# Side-chain replacements in a minibinder against the sulfite reductase flavoprotein

The starting design is an 84-residue minibinder that rests its first helix and its C-terminal tail on the alpha-component of bacterial sulfite reductase [NADPH] flavoprotein. All structures and outcomes here are computed predictions, unverified by experiment.

Target sequence: MAKIEILVGTTQGGTEYVADDMAAELDKLGHETQIHLAPNLSELDPKSLWMIVSSTHGAGDLPDNIAPFYQQLIATNDDLTELKYALCAIGDSSYDTFCQGPEKIISRLDQLGAVSFVNKIQIDVQMDPVPEDAALAWLAQWQSSITPTN

Starting binder: SKKKRKKIQTVYNYFRAALAKAFGPKPKGLKFVIENPEKVFELFKEFLEGKVPSEEREEMNKLIKEIFKELLEKGKLEELFKVD

Predicted complex (target, then binder):
């Protein structure tokens, strides 16, 4: 059993459904998940796996619900060298800024010492109008690599 | 219900994909939708053929019209074009 913090960035709620489906699958596999629609850095376990599930807003920006969390990351000097993360980005390839929003979070996590657990996925809703399917297939590729945290 | 809200999001994704194929970026598509709703519904219907089973297509075509009507009444049609 591992604890997985799921950090959601969504403008209209669609990305939350993707996170919901992945959380349900992880729960079936015996892991503890917590979905954060308003992540607060001080409430997250820096020794866990953070799964970031986020879309992009406007011209490469983060959705409003997760932008305050990014400001916390910019302001902190926390040591995140024991943190591992996975990125599931949801985007639309008709925009020049395809999936760029959550990269801001990733860049800052890397600066604080965190490392990627698996290769990121970038889901294009023009190709995958049901992004939950692509996200679950991605999760299936690496879920067996999750190691217990207690 | 969450199942219904999830279905609505799927309709949004297909709708935006149909308009992007026809018109490109959102601002151009929004003006066309405002001025030509019946043409837009036909574009959506044609886009779904071959991508979605016929029973589900019928439900989706009905749902987009209901969504359009609600958003129009609320003055929020631009929400059809917001990337999640």
């Amino acid at each position: 059993m591992a604890k997985i913090e799921i950090l959601v960035g969504t403008t209209q709620g669609g990305t939350e459904y993707v996170a919901d489906d992945m959380a349900a699958e992880l729960d079936k596999l015996g892991h503890e998940t917590q979905i954060h629609l308003a992540p607060n850095l001080s409430e997250l376990d820096p020794k866990s796996l953070w799964m970031i599930v986020s879309s992009t807003h406007g011209a490469g920006d983060l959705p409003d619900n997760i932008a305050p969390f990014y400001q916390q990351l910019i302001a902190t000097n926390d040591d995140l060298t024991e943190l591992k993360y996975a990125l599931c980005a949801i985007g639309d390839s008709s925009y020049d800024t395809f999936c760029q929003g959550p990269e801001k979070i990733i860049s800052r996590l890397d600066q604080l010492g965190a490392v990627s657990f698996v290769n990121k996925i970038q889901i294009d809703v023009q190709m995958d109008p049901v992004p939950e399917d692509a996200a679950l297939a991605w999760l299936a590729q690496w879920q067996s690599s999750i190691t217990p945290t207690n | 219900s969450k199942k219904k809200r999830k279905k609505i999001q799927t309709v949004y994704n297909y709708f935006r994909a149909a308009l992007a194929k026809a018109f490109g970026p959102k601002p151009k598509g929004l003006k066309f939708v405002i001025e030509n709703p019946e043409k837009v519904f036909e574009l959506f219907k044609e886009f779904l053929e071959g991508k979605v089973p016929s029973e589900e297509r019928e439900e989706m075509n009905k749902l987009i019209k209901e969504i359009f009507k609600e958003l129009l009444e609320k003055g929020k049609l631009e929400e059809l074009f917001k990337v999640d």

On the binder's first helix, Lys2, Arg5, Lys6 and Gln9 pack against target Tyr17, and the lysines form salt bridges with target Asp20 and Asp21. Binder Asn13 and Tyr14 meet target Pro129, while Arg16 pairs with target Asp92. The binder's last residue, Asp84, hydrogen-bonds into the target segment from Thr10 to Thr15.

Each mutant is compared with the parent sequence, meaning the best design up to that point. Headings name binder positions.

## Arginine 5 to lysine and asparagine 13 to glutamine

The short version for this pair: predicted binding is worse. In the parent, Arg5 packs on target Tyr17, and Asn13 touches target Val125 and Pro129 while hydrogen-bonding to the Pro129 backbone. Both replacements are chemically conservative, yet the mutant cannot be placed reliably on the target. Their separate effects are unknown, and neither is kept.

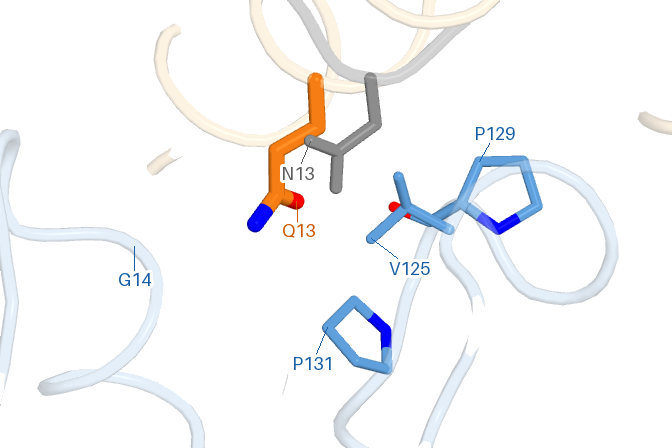
Asparagine 13 to glutamine near target Gly14, Val125, Pro129 and Pro131, with the old side chain gray, the new one orange and target residues blue. Only one of the repeated predictions is pictured each time, with dashes for its possible hydrogen bonds; the text counts only contacts that most of the models share.

## Glutamine 9 to phenylalanine and alanine 20 to threonine

Per the model, these replacements probably boost affinity greatly. Gln9 touches target Gly14 and Tyr17, whereas Phe9 also covers Gln12 and Gly13. Glycines leave backbone exposed, which plausibly suits a flat ring. Ala20 only grazes target Gln126, but Thr20 packs against it and adds a hydrogen bond. Either replacement or both could account for the gain, and this mutant becomes the parent.

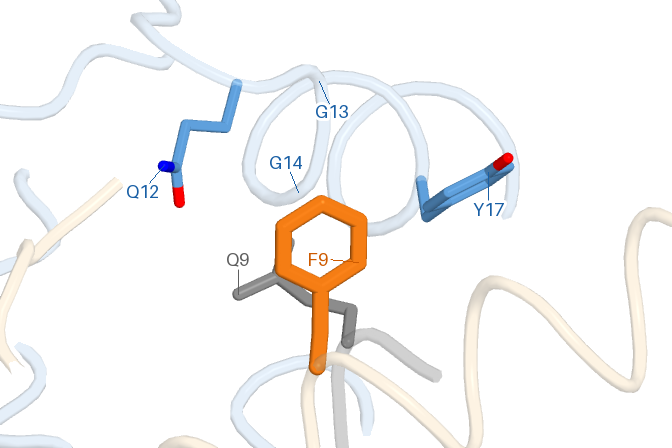
Glutamine 9 to phenylalanine beside target Gln12, Gly13, Gly14 and Tyr17.

## Leucine 72 to lysine

The leucine 72 to lysine variant is predicted to keep about the same affinity. Neither side chain, on the fourth helix, makes lasting contact with the target, so the added charge has no evident partner there. The parent stays.

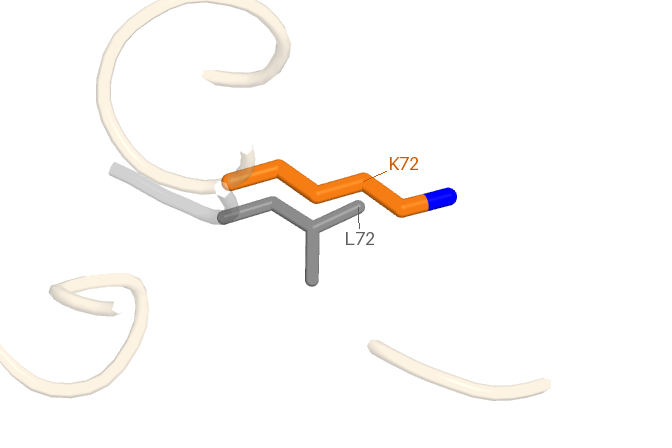
Leucine 72 to lysine, with no target residue near enough to draw.

## Lysine 26 to proline

Against the target, lysine 26 to proline makes for an essentially unchanged binder in the model. This loop position gives up a salt bridge with target Asp96 and instead packs on target Tyr95. The two interactions may be of similar worth, and Lys26 is retained.

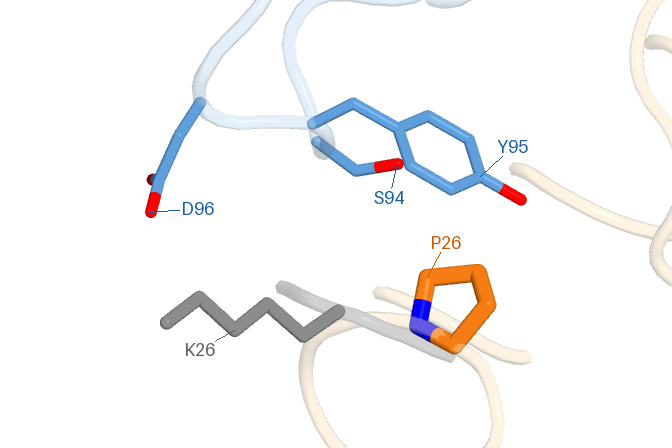
Lysine 26 to proline near target Ser94, Tyr95 and Asp96.

## Lysine 82 to isoleucine

Relative to the parent sequence, lysine 82 to isoleucine is predicted to strongly favor complex formation. Lys82 hardly reaches target Gln12, while Ile82 packs on both Thr11 and Gln12. Nearby, binder Asp84 gains packing on target Thr10 and Thr11. A branched, less flexible side chain may help seat the tail against this loop. Ile82 joins Phe9 and Thr20 in the parent.

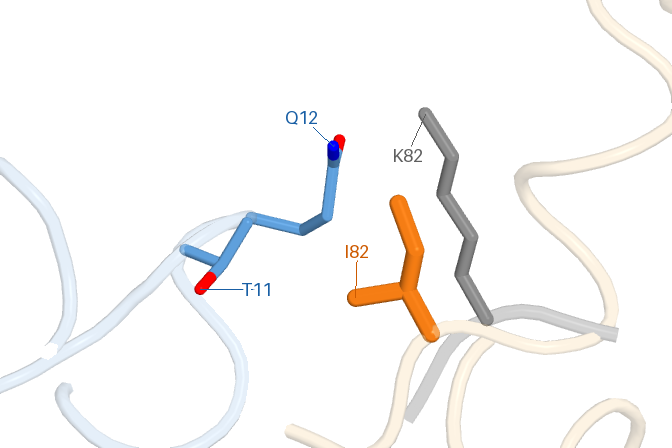
Lysine 82 to isoleucine beside target Thr11 and Gln12.

## Alanine 17 to arginine

The short version for alanine 17 to arginine: binding is expected to be much worse. Ala17, on the first helix, just brushes target Gln126. Arg17 packs on that residue and hydrogen-bonds to its backbone, while binder Asp84 loses a hydrogen bond to the target Thr15 backbone. The new contacts do not explain the loss, though a long side chain might crowd the helix. Alanine stays.

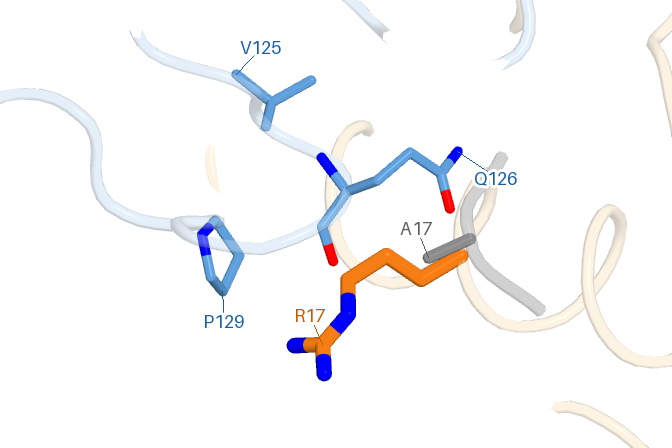
Alanine 17 to arginine near target Val125, Gln126 and Pro129.

## Lysine 21 to alanine

Per the model, lysine 21 to alanine probably does little to affinity. Although it lies on the first helix, this position has no persistent target contact with either side chain, so trimming it removes little from the interface. The replacement is not adopted.

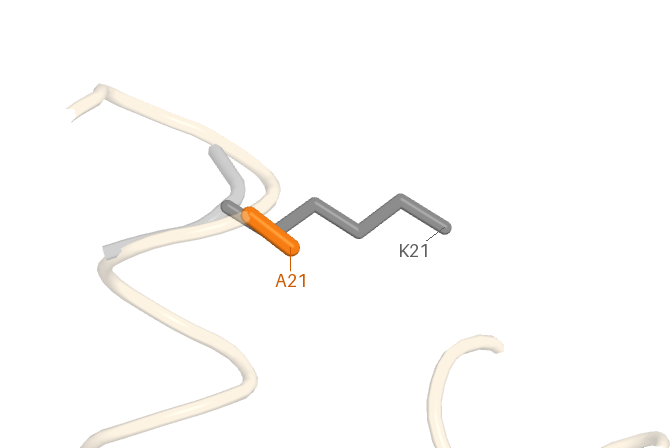
Lysine 21 to alanine, with no target residue within drawing range.

## Glutamate 79 to arginine

The glutamate 79 to arginine variant is expected to hold roughly the parent's affinity. Both side chains pack on target Gln12 from the fifth helix. That partner is neutral, which may be why reversing the charge matters little. Glu79 remains.

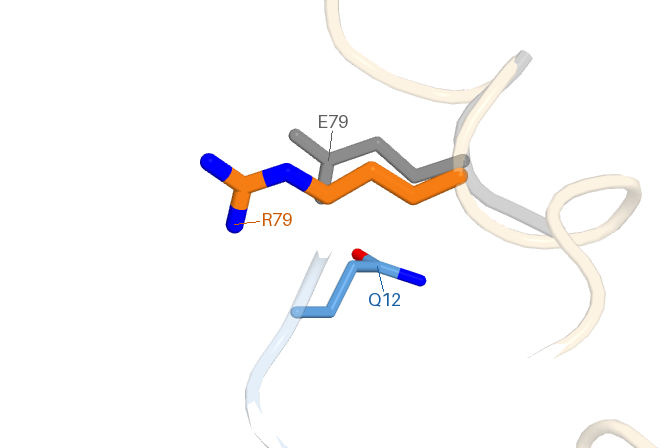
Glutamate 79 to arginine beside target Gln12.

## Alanine 17 to tyrosine

Against the target, alanine 17 to tyrosine makes for a far worse predicted binder. The light touch of Ala17 on target Gln126 gives way to a complex with no dependable arrangement. Together with the arginine result, this suggests limited room for bulk here. The parent is retained.

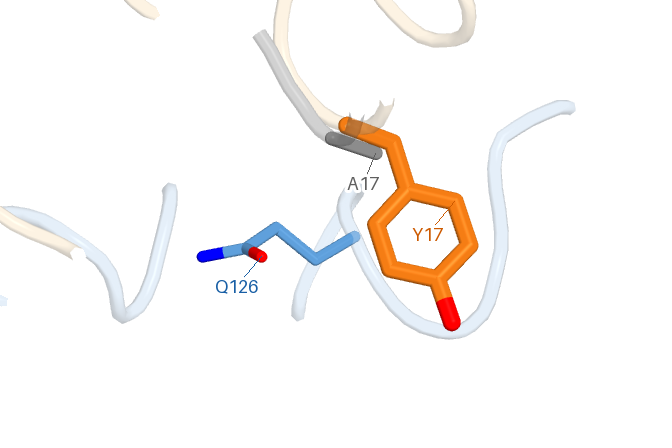
Alanine 17 to tyrosine near target Gln126.

## Asparagine 13 to tryptophan

Relative to the parent, asparagine 13 to tryptophan seems to sharply disfavor complex formation in the model. Trp13 still touches target Val125 and Pro129 and also reaches Gly14, Ile90 and Pro131, but lacks the hydrogen bond to the Pro129 backbone. Binder Arg16 loses its salt bridge with target Asp92, and Arg5 and Thr20 lose packing. The large ring may gain its contacts by disturbing the rest of the helix. Asn13 stays.

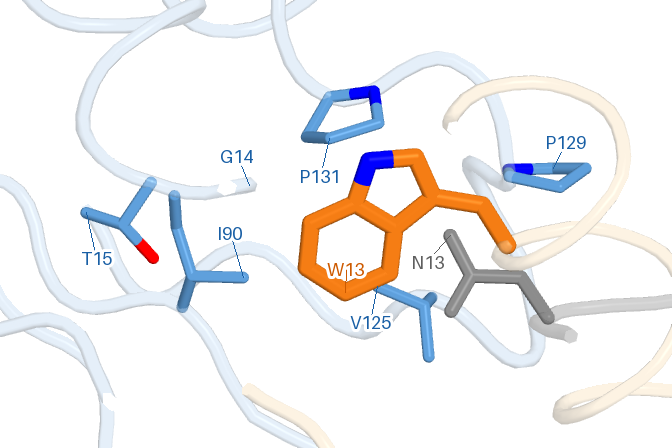
Asparagine 13 to tryptophan among target Gly14, Thr15, Ile90, Val125, Pro129 and Pro131.

## Phenylalanine 23 to glutamine and leucine 72 to lysine

The short version for these two: likely no real change in computed binding. Both swap a hydrophobic side chain for a polar one, at positions on the first and fourth helices that do not consistently touch the target before or after. Neither is carried forward.

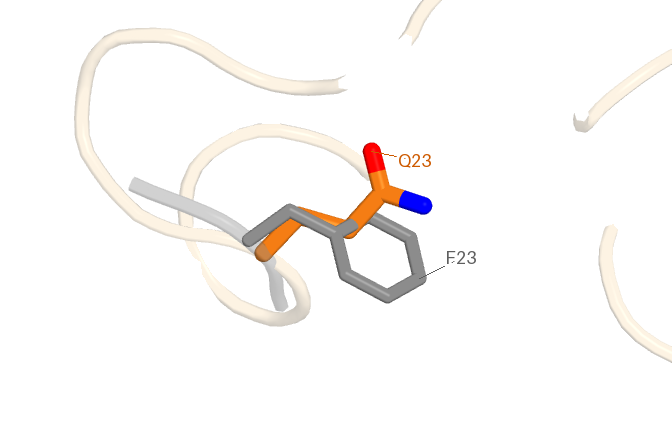
Phenylalanine 23 to glutamine, with no target residue close enough to show.

## Arginine 16 to glutamate

Per the model, arginine 16 to glutamate probably lowers affinity severely. The salt bridge with target Asp92 is replaced by a close approach of negative charges, so repulsion is the likely cause. The tail also loosens, with binder Val83 losing its packing on target Tyr95. Arg16 is kept.

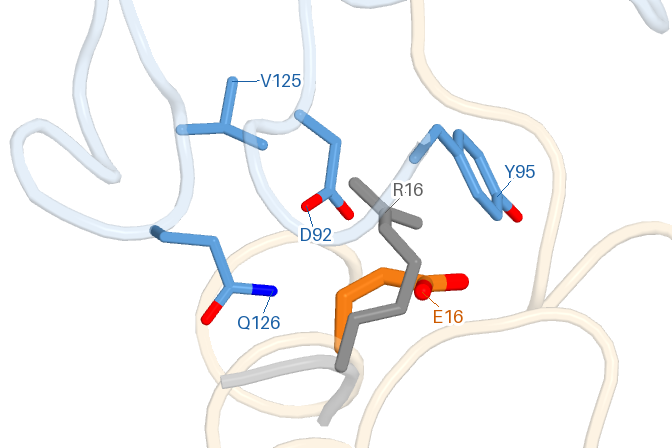
Arginine 16 to glutamate near target Asp92, Tyr95, Val125 and Gln126.

## Alanine 17 to leucine and aspartate 84 to phenylalanine

This variant is predicted to lose a great deal of affinity, and its position on the target is uncertain. In the parent, Asp84 hydrogen-bonds to target Thr10, Thr15 and Ser55 and to the backbone from Thr11 to Thr15. A phenyl ring cannot supply such bonds. Leu17, however, adds bulk near target Gln126, where larger residues have already fared poorly, so either replacement could be responsible. Both are dropped.

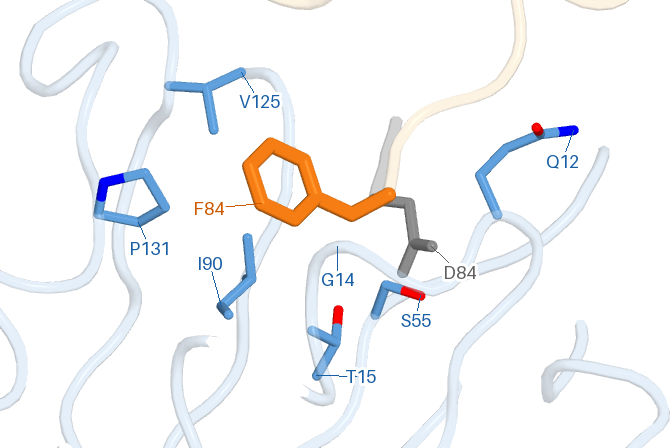
Aspartate 84 to phenylalanine near target Gln12, Gly14, Thr15 and Ser55.

## Tyrosine 14 to proline

Against the target, tyrosine 14 to proline is expected to make for a much poorer binder. Tyr14 packs on target Pro129, whereas the mutant yields no trustworthy pose. Proline removes the aromatic ring and tends to break helices, so the loss may reflect distortion as well as missing contact. The parent stands.

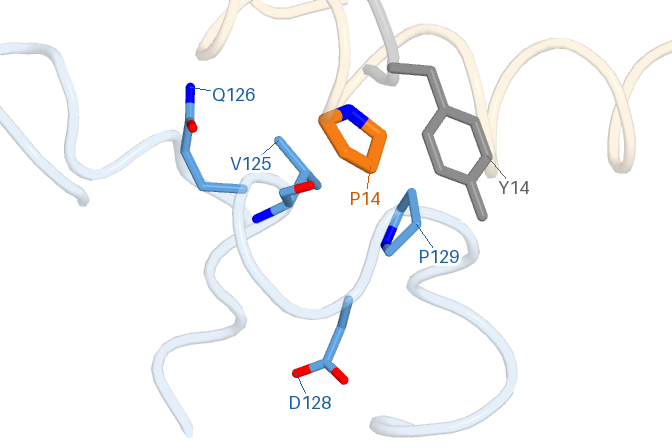
Tyrosine 14 to proline, with the mutant laid onto the parent's pose near target Val125, Gln126, Asp128 and Pro129.

## Aspartate 84 to serine

Relative to the parent, aspartate 84 to serine appears to disfavor the modelled complex. Ser84 hydrogen-bonds through its backbone to target Thr10, Thr11 and Gln12, but the bonds to Gly13, Gly14, Thr15 and Ser55 disappear. A loop lined with backbone amides and hydroxyls probably suits a carboxylate better than a short, neutral side chain. Asp84 is retained.

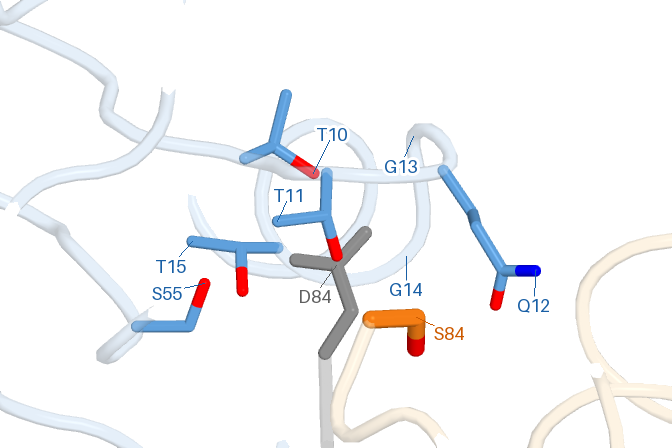
Aspartate 84 to serine beside target Thr10 through Thr15 and Ser55.

## Asparagine 13 to serine

The short version for asparagine 13 to serine: binding is predicted to be far weaker. Ser13 preserves the hydrogen bond to the target Pro129 backbone but no longer packs on Val125 or Pro129, and binder Thr20 loses its packing on target Gln126. The bond alone thus seems insufficient. With tryptophan also unfavorable, the site appears to need both asparagine's size and its polarity, and Asn13 stays.

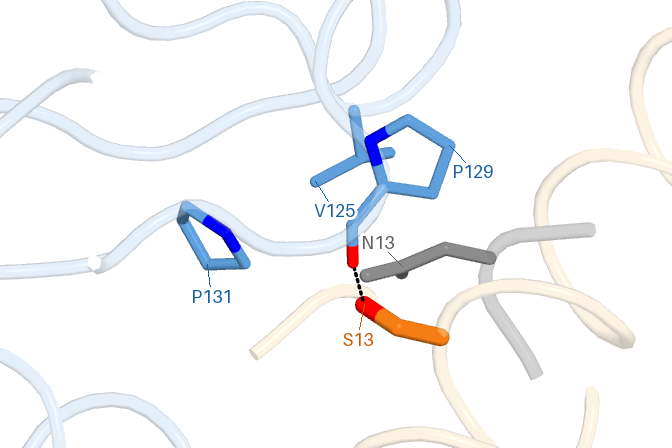
Asparagine 13 to serine near target Val125, Pro129 and Pro131.

## The resulting design

The best design carries glutamine 9 to phenylalanine, alanine 20 to threonine and lysine 82 to isoleucine. It is predicted to bind far better than the starting design, with a confidently modelled interface.

Final binder: SKKKRKKIFTVYNYFRAALTKAFGPKPKGLKFVIENPEKVFELFKEFLEGKVPSEEREEMNKLIKEIFKELLEKGKLEELFIVD

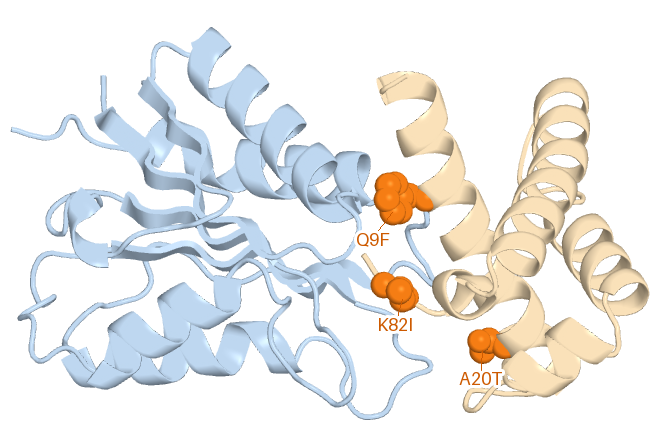
The final complex, with the target pale blue, the binder pale orange and side chains that differ from the start as orange spheres.

## What the target wants from a binder

The predictions favor an interface carried by the first helix and the tail. On the helix, they favor asparagine at 13 against target Val125 and Pro129, tyrosine at 14 on Pro129, a small residue at 17, and a positive charge at 16 facing target Asp92. Phe9 over target Gly13 and Gly14 and Thr20 beside target Gln126 are favored as a pair. Binder Lys2, Arg5 and Lys6 cover target Tyr17, with the lysines meeting its acidic neighbors, although none is tested alone.

In the tail, the predictions favor a branched hydrophobic residue at 82 against target Thr11 and Gln12, and aspartate at 84 for the hydrogen bonds of the target's Thr10 to Thr15 segment.

They argue against bulk at 17, a larger or smaller residue at 13, proline at 14, a negative charge at 16, and removal of the side-chain carboxylate at 84. Binder positions 21, 23, 26, 72 and 79 appear to tolerate the replacements tried, without predicted benefit.